# Designing a minibinder against a bacterial ribosomal protein

The surface covered by the starting binder, a 94-residue minibinder, lies mostly on the helices of a bacterial ribosomal protein. It mixes hydrophobic side chains with lysines and small polar residues, and extends onto a loop and the C-terminal tail. All structures and effects described here come from computer predictions assessed at the interface, not from measurements.

Target sequence: MHVRVTKSEQQVSGLRQARVGSRKPHRNLVAWQIAMDLASSVYRVTAAFPKEEIYGLVSQMRRAAVSVSSNIAEGAADRTAQQFVNFLSNAIGSLNELDTQLELALRLCYLSQEDYNRLQSTVDECLAVAYGLKKSLRLKGLTSKGSLGGPKHA

Starting binder: SEEKIRELRRRIREYPRSPDAAEWWLLLIIYLSDAGRFGEAAQAIRDFARSPASRAGYYDVSGLAPYLAMQHGGEARESFLEAKRFLERVVAEQ

Predicted structure:
């Protein structure tokens, strides 16, 4: 007699998937996903930085990288579009800070050109999505208030 | 509103390569979503992916689609997530 996967095991698996997705809405945001990948990469490359930088550039870069994903997640928890825009602005500020720190790390020879190019590309992609989401939320706010008169000037 | 949706669809059809077309697509998706026409909004994301505006507007729409999924549950949520994945696939293929 062989035993098939029980109905209760399939039901638990399905419920778990659904609850994880709905419990943490920010996980579907492209901006958050890129920000998490960026933070992981920053931790990886800064592990090889000189030890005298542990409380200097390493600490600053890791804080900026974590701040990006943290602000996106916190903004996604708020109910208003304007509040989310504010958190996205903070995330963008941290991305620009990290962009500067990556270039400094390259100039100090703490990063290879290959690692710098990869990380800089990831920062640029995260910025593009974050700015795009801000733009979309601002437009959505205007359409809800009726402030836009419709498409203007082709 | 229906008038604004009609006008955006007309502009996209008549001037698909306009430098403003990415914004017209974005507004169209937003107006359809605001009207509760989620299936049409998700379809507009897929049509955008195949349009000449897809490169210029890629990050705008790739950011908006999962946000719309976050705001709406059930079938609408899944439709927006599927449309986002379609957009990613089509643009990656060039």

Each round mutates the running best, initially the starting binder, and is compared with it.

1. With M70→I, computed binding goes down. In binder helix 4, methionine lies against target P25 and A76; isoleucine keeps P25 but trades A76 for L29. Both are hydrophobic, so shape is the likely issue: the shorter, branched side chain may not reach as far. The starting design stays.

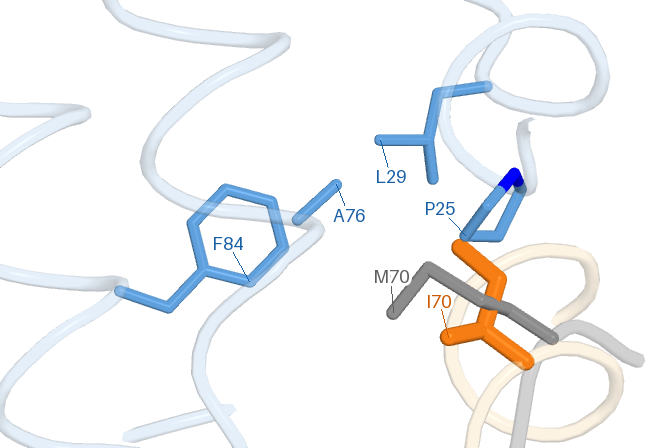
M70→I beside target P25, L29, A76 and F84, with the old side chain gray, the new one orange and target residues blue. Only one of the repeated predictions is pictured each time, with dashes for its possible hydrogen bonds; the description keeps to bonds found in a majority of the models.

2. K4→E/Y59→L/M70→I sends computed binding far down, and the variant has no reliable placement. Binder K4 had hydrogen-bonded to the backbone of target L148, and binder Y59 had covered target E125, A128 and V129. A charge reversal and a lost ring accompany the mutation from round 1, and their effects cannot be separated.

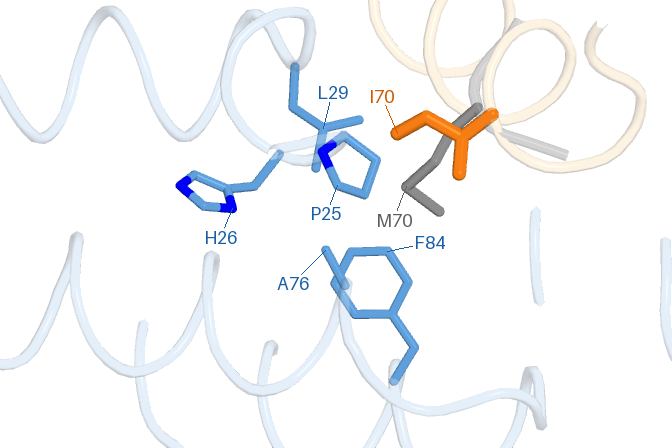
M70→I near target P25, L29, A76 and F84, overlaid on the earlier pose.

3. Computed binding drops sharply for Y31→A/G63→A/M70→L, with no dependable model of the complex. The set removes a ring that rested on target T143, alters the methionine, and adds a methyl group where glycine grazed target V129 and L133. Crowding at that glycine is one possible cause.

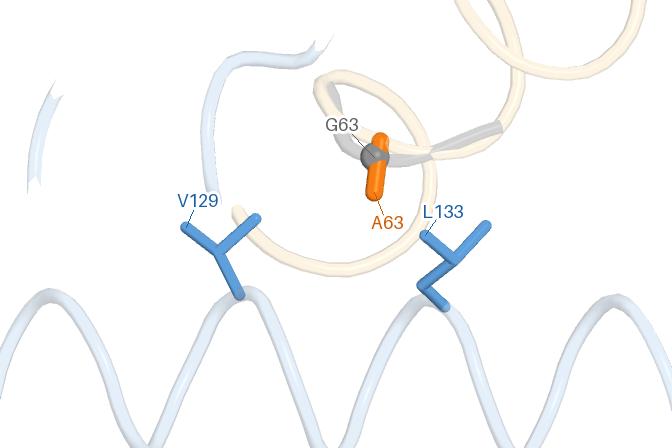
G63→A near target V129 and L133, overlaid on the earlier pose.

4. L8→Y/P66→L/Y67→V also takes computed binding a long way down, leaving the pose uncertain. Binder L8 had touched target P151, binder P66 had met target N28 and L29, and binder Y67 had spanned target F84, L133, L137 and K140. Valine probably cannot fill the tyrosine's space, though it is not tested alone.

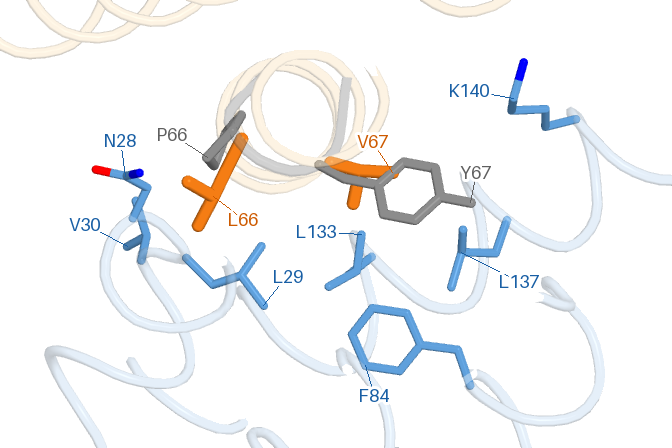
Y67→V and P66→L near target N28, L29, F84 and L137, overlaid on the earlier pose.

5. For K4→N/E23→H/Y67→L, computed binding falls steeply and no convincing complex emerges. Binder E23 had no stable contact to lose, whereas binder K4 touched the target's tail. As in round 4, an aliphatic side chain replaces the broad ring at binder position 67, making that loss a shared suspect.

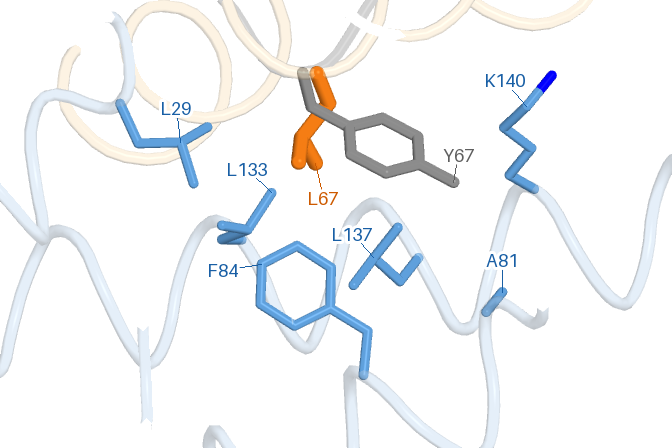
Y67→L near target F84, L133, L137 and K140, overlaid on the earlier pose.

6. D60→L alone brings computed binding far down. The aspartate formed a salt bridge with target K135 and a backbone hydrogen bond to target S136. Leucine cannot pair with a charge, which may matter in this particular design, but the pose is too uncertain to tell. The starting design remains the running best.

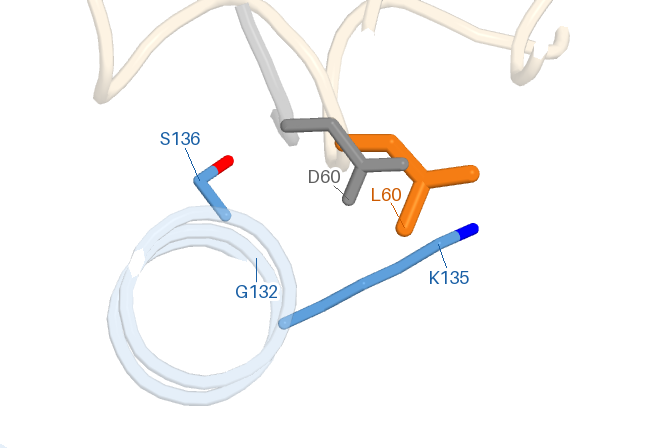
D60→L near target G132, K135 and S136, overlaid on the earlier pose.

7. With L26→A/Y31→R/P66→E, computed binding goes up by a large margin. The new glutamate lies against target L29 and V30 and hydrogen-bonds to the V30 backbone, which the proline did not do. In binder helix 2, A26 and R31 only brush target L139 and T143, respectively, while binder E23 now meets L139. The new hydrogen bond is a plausible contributor, but none of the mutations is isolated. All three carry forward.

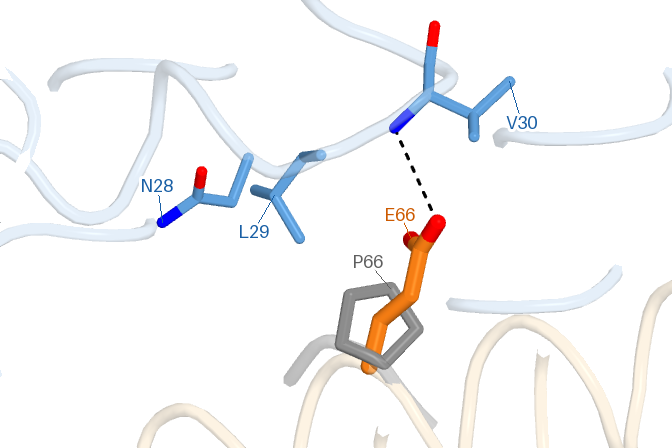
P66→E beside target N28, L29 and V30.

8. E7→R/L8→Y/Y59→R pushes computed binding far down, and the binder cannot be placed reliably. Binder positions 7 and 8, in helix 1, have no lasting target contact in the running best. Binder Y59 covers target A128 and V129, a nonpolar patch that may suit a charged arginine poorly.

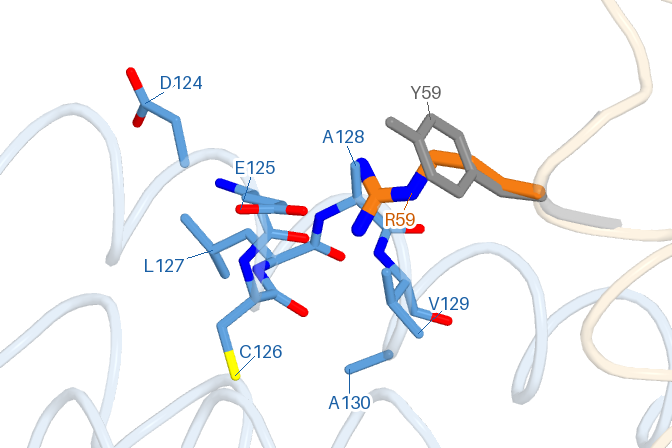
Y59→R near target E125, A128 and V129, overlaid on the earlier pose.

9. A large fall in computed binding follows R11→W/I30→M/K84→Y, again without a trustworthy pose. Binder R11 had no stable contact, and binder K84 only skimmed target V30. Binder I30 sat against target L139, K140 and T143. Flexible methionine might fit there less snugly, but either new aromatic residue could also be responsible.

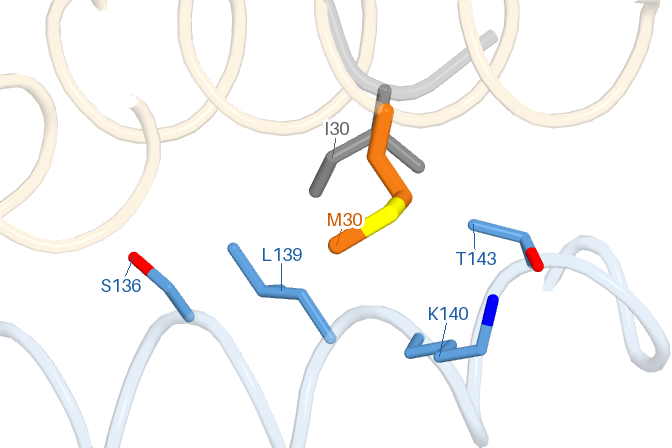
I30→M beside target S136, L139, K140 and T143.

10. E23→K/I30→L/E66→R lowers computed binding, and the binder adopts a different pose. Binder K23 now forms a salt bridge with target D37, binder L30 moves to target E125 and A128, and binder R66 leaves target L29 and V30 for L139. The two charge reversals may favor this rearrangement, which gives up the V30 backbone hydrogen bond.

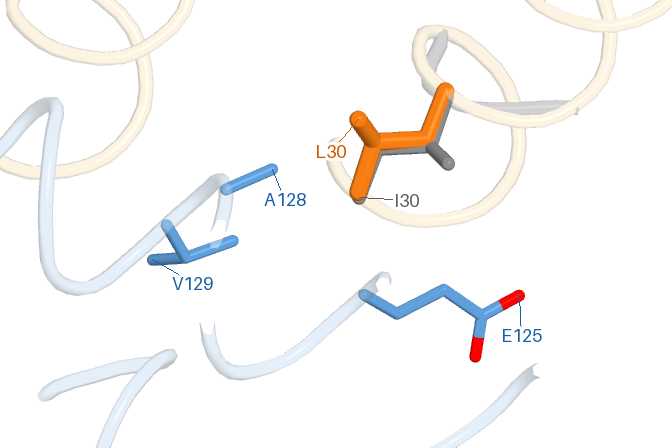
I30→L near target E125, A128 and V129, with the old binder overlaid on the new pose.

11. Under E7→D/L27→E/R31→K, computed binding goes down. Binder D7 stays out of contact, while binder K31 gains hydrogen bonds to the backbone of target T143 and to target S147. Binder position 27 still touches target L139, but now sets a charge against that hydrophobic side chain, and binder L64 loses target S136. These costs may outweigh the added hydrogen bonds.

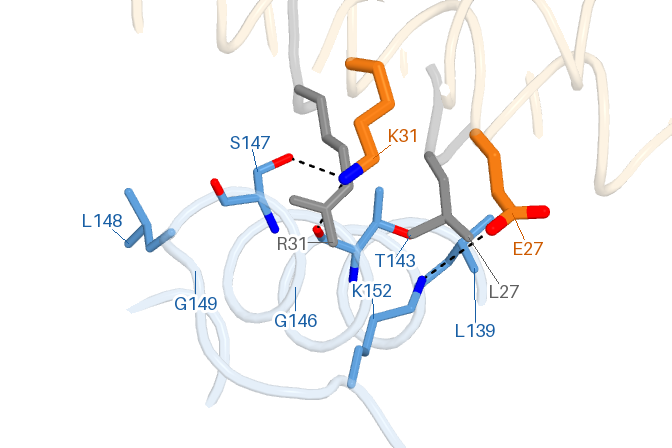
R31→K and L27→E near target L139, T143 and S147.

12. D60→L is tried again, and computed binding goes up. Leucine gives up the salt bridge to target K135 but lies along target K135, S136 and L139, plausibly extending the hydrophobic interface, since much of a lysine side chain is hydrocarbon. Binder M70 also gains target F84, while binder Y67 loses target K140. The contrast with round 6 suggests that the round 7 mutations steady the pose enough to make the salt bridge dispensable. This variant becomes the running best.

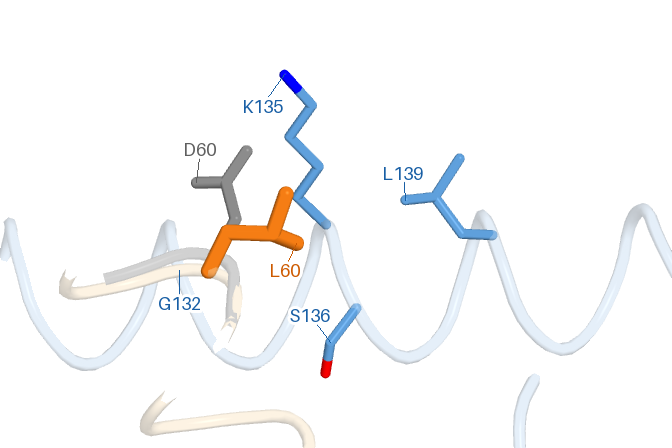
D60→L beside target G132, K135, S136 and L139.

13. E78→A leaves computed binding essentially level. Neither glutamate nor alanine makes a lasting target contact from this spot in binder helix 5, so the charge appears to matter little. The mutation is not kept.

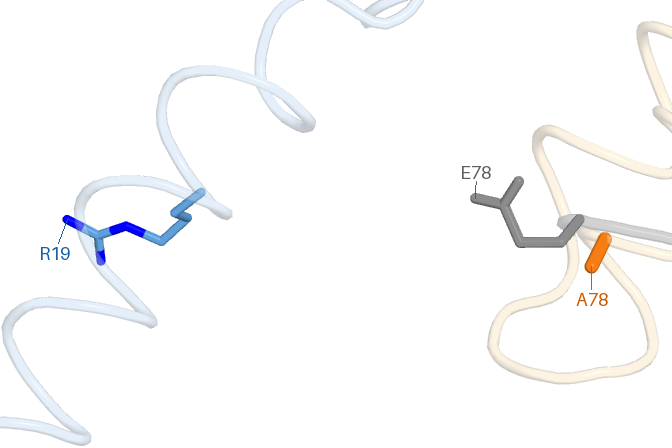
E78→A shown with target R19.

14. With G63→Y, computed binding goes far down and no credible pose remains. The glycine, in binder helix 4, lightly touches target L133 and S136. Its value is probably the room it leaves for the helices to approach, room that a tyrosine would take up. Round 3, which included alanine here, fits this reading.

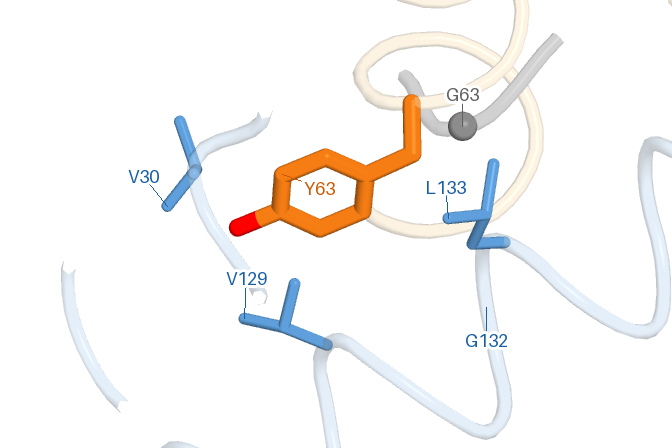
G63→Y beside target V30, V129, G132 and L133.

15. Computed binding declines with K4→R/I30→A/Y59→L. Binder position 4 is out of contact before and after. Binder A30 keeps target K140 and T143 but no longer reaches L139, and binder L59 meets target A128 and V129 with a smaller side chain than before. Reduced hydrophobic coverage is a likely explanation, despite some new contacts elsewhere.

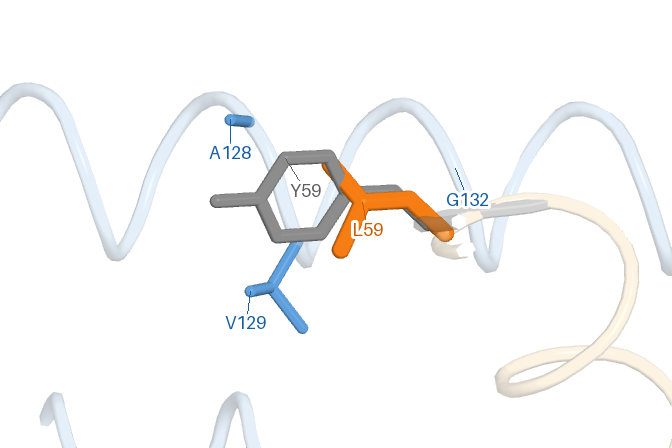
Y59→L beside target A128, V129 and G132.

16. L60→D/E66→D/M70→R drives computed binding sharply down, with no reliable arrangement of the pair. The set undoes round 12, shortens the side chain at the target's V30 backbone, and introduces a charge where methionine nestled among target P25, L29, A76 and F84. That nonpolar site seems a poor home for arginine, though all three mutations may contribute.

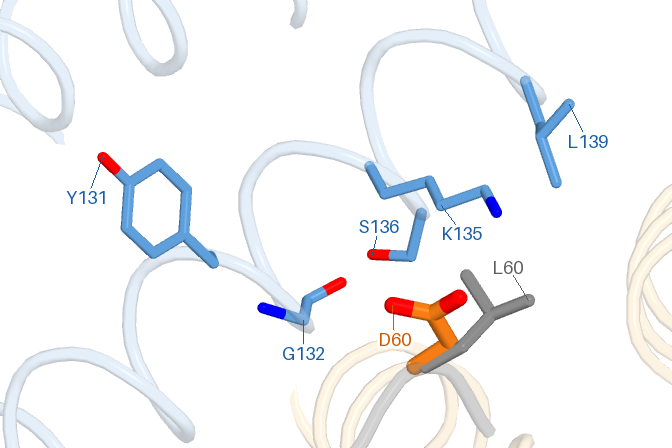
L60→D near target K135, S136 and L139, overlaid on the earlier pose.

17. For L60→Y/E66→Q/Y67→H, computed binding goes far down, and the placement is unresolved. A bulkier ring replaces the leucine beside target L139, the glutamate by target V30 loses its charge, and a smaller, more polar ring replaces the tyrosine against target F84 and L137. Any of these could disturb the fit.

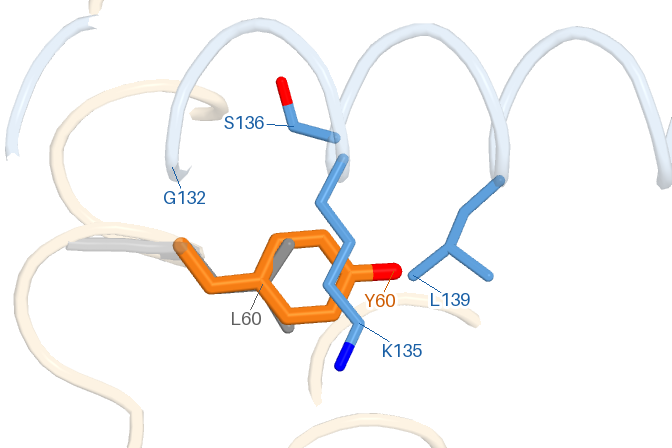
L60→Y near target K135, S136 and L139, overlaid on the earlier pose.

The best design overall comes from round 12 and carries L26→A/Y31→R/D60→L/P66→E. Its predicted binding is far above that of the start, and its interface is modelled with confidence.

Final binder: SEEKIRELRRRIREYPRSPDAAEWWALLIIRLSDAGRFGEAAQAIRDFARSPASRAGYYLVSGLAEYLAMQHGGEARESFLEAKRFLERVVAEQ

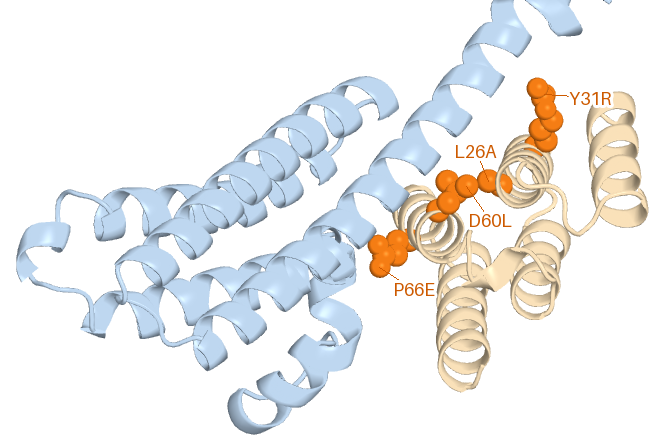
The final complex, with the target pale blue, the binder pale orange and side chains that differ from the start as orange spheres.

For this target, the predictions favor a largely hydrophobic interface carried by binder helices 2 and 4. Binder L27, I30 and L60 gather around target L139, with leucine at 60 favored only once the round 7 mutations are present. Binder Y59 covers target A128 and V129, binder Y67 sets a broad ring against target F84 and L137, and the long, unbranched binder M70 reaches target P25, L29, A76 and F84. Position 63 appears to need glycine.

Acidic side chains supply the polar links: binder E66 hydrogen-bonds to the backbone of target V30, and binder E23 and D34 form salt bridges with target K135 and K140, respectively.

The predictions discourage bulk at binder position 63 and isoleucine at 70. More tentatively, because these mutations came in groups, they also discourage smaller side chains at 30, 59 and 67, charges at 27, 59 and 70, and charge reversals at 23 and 66.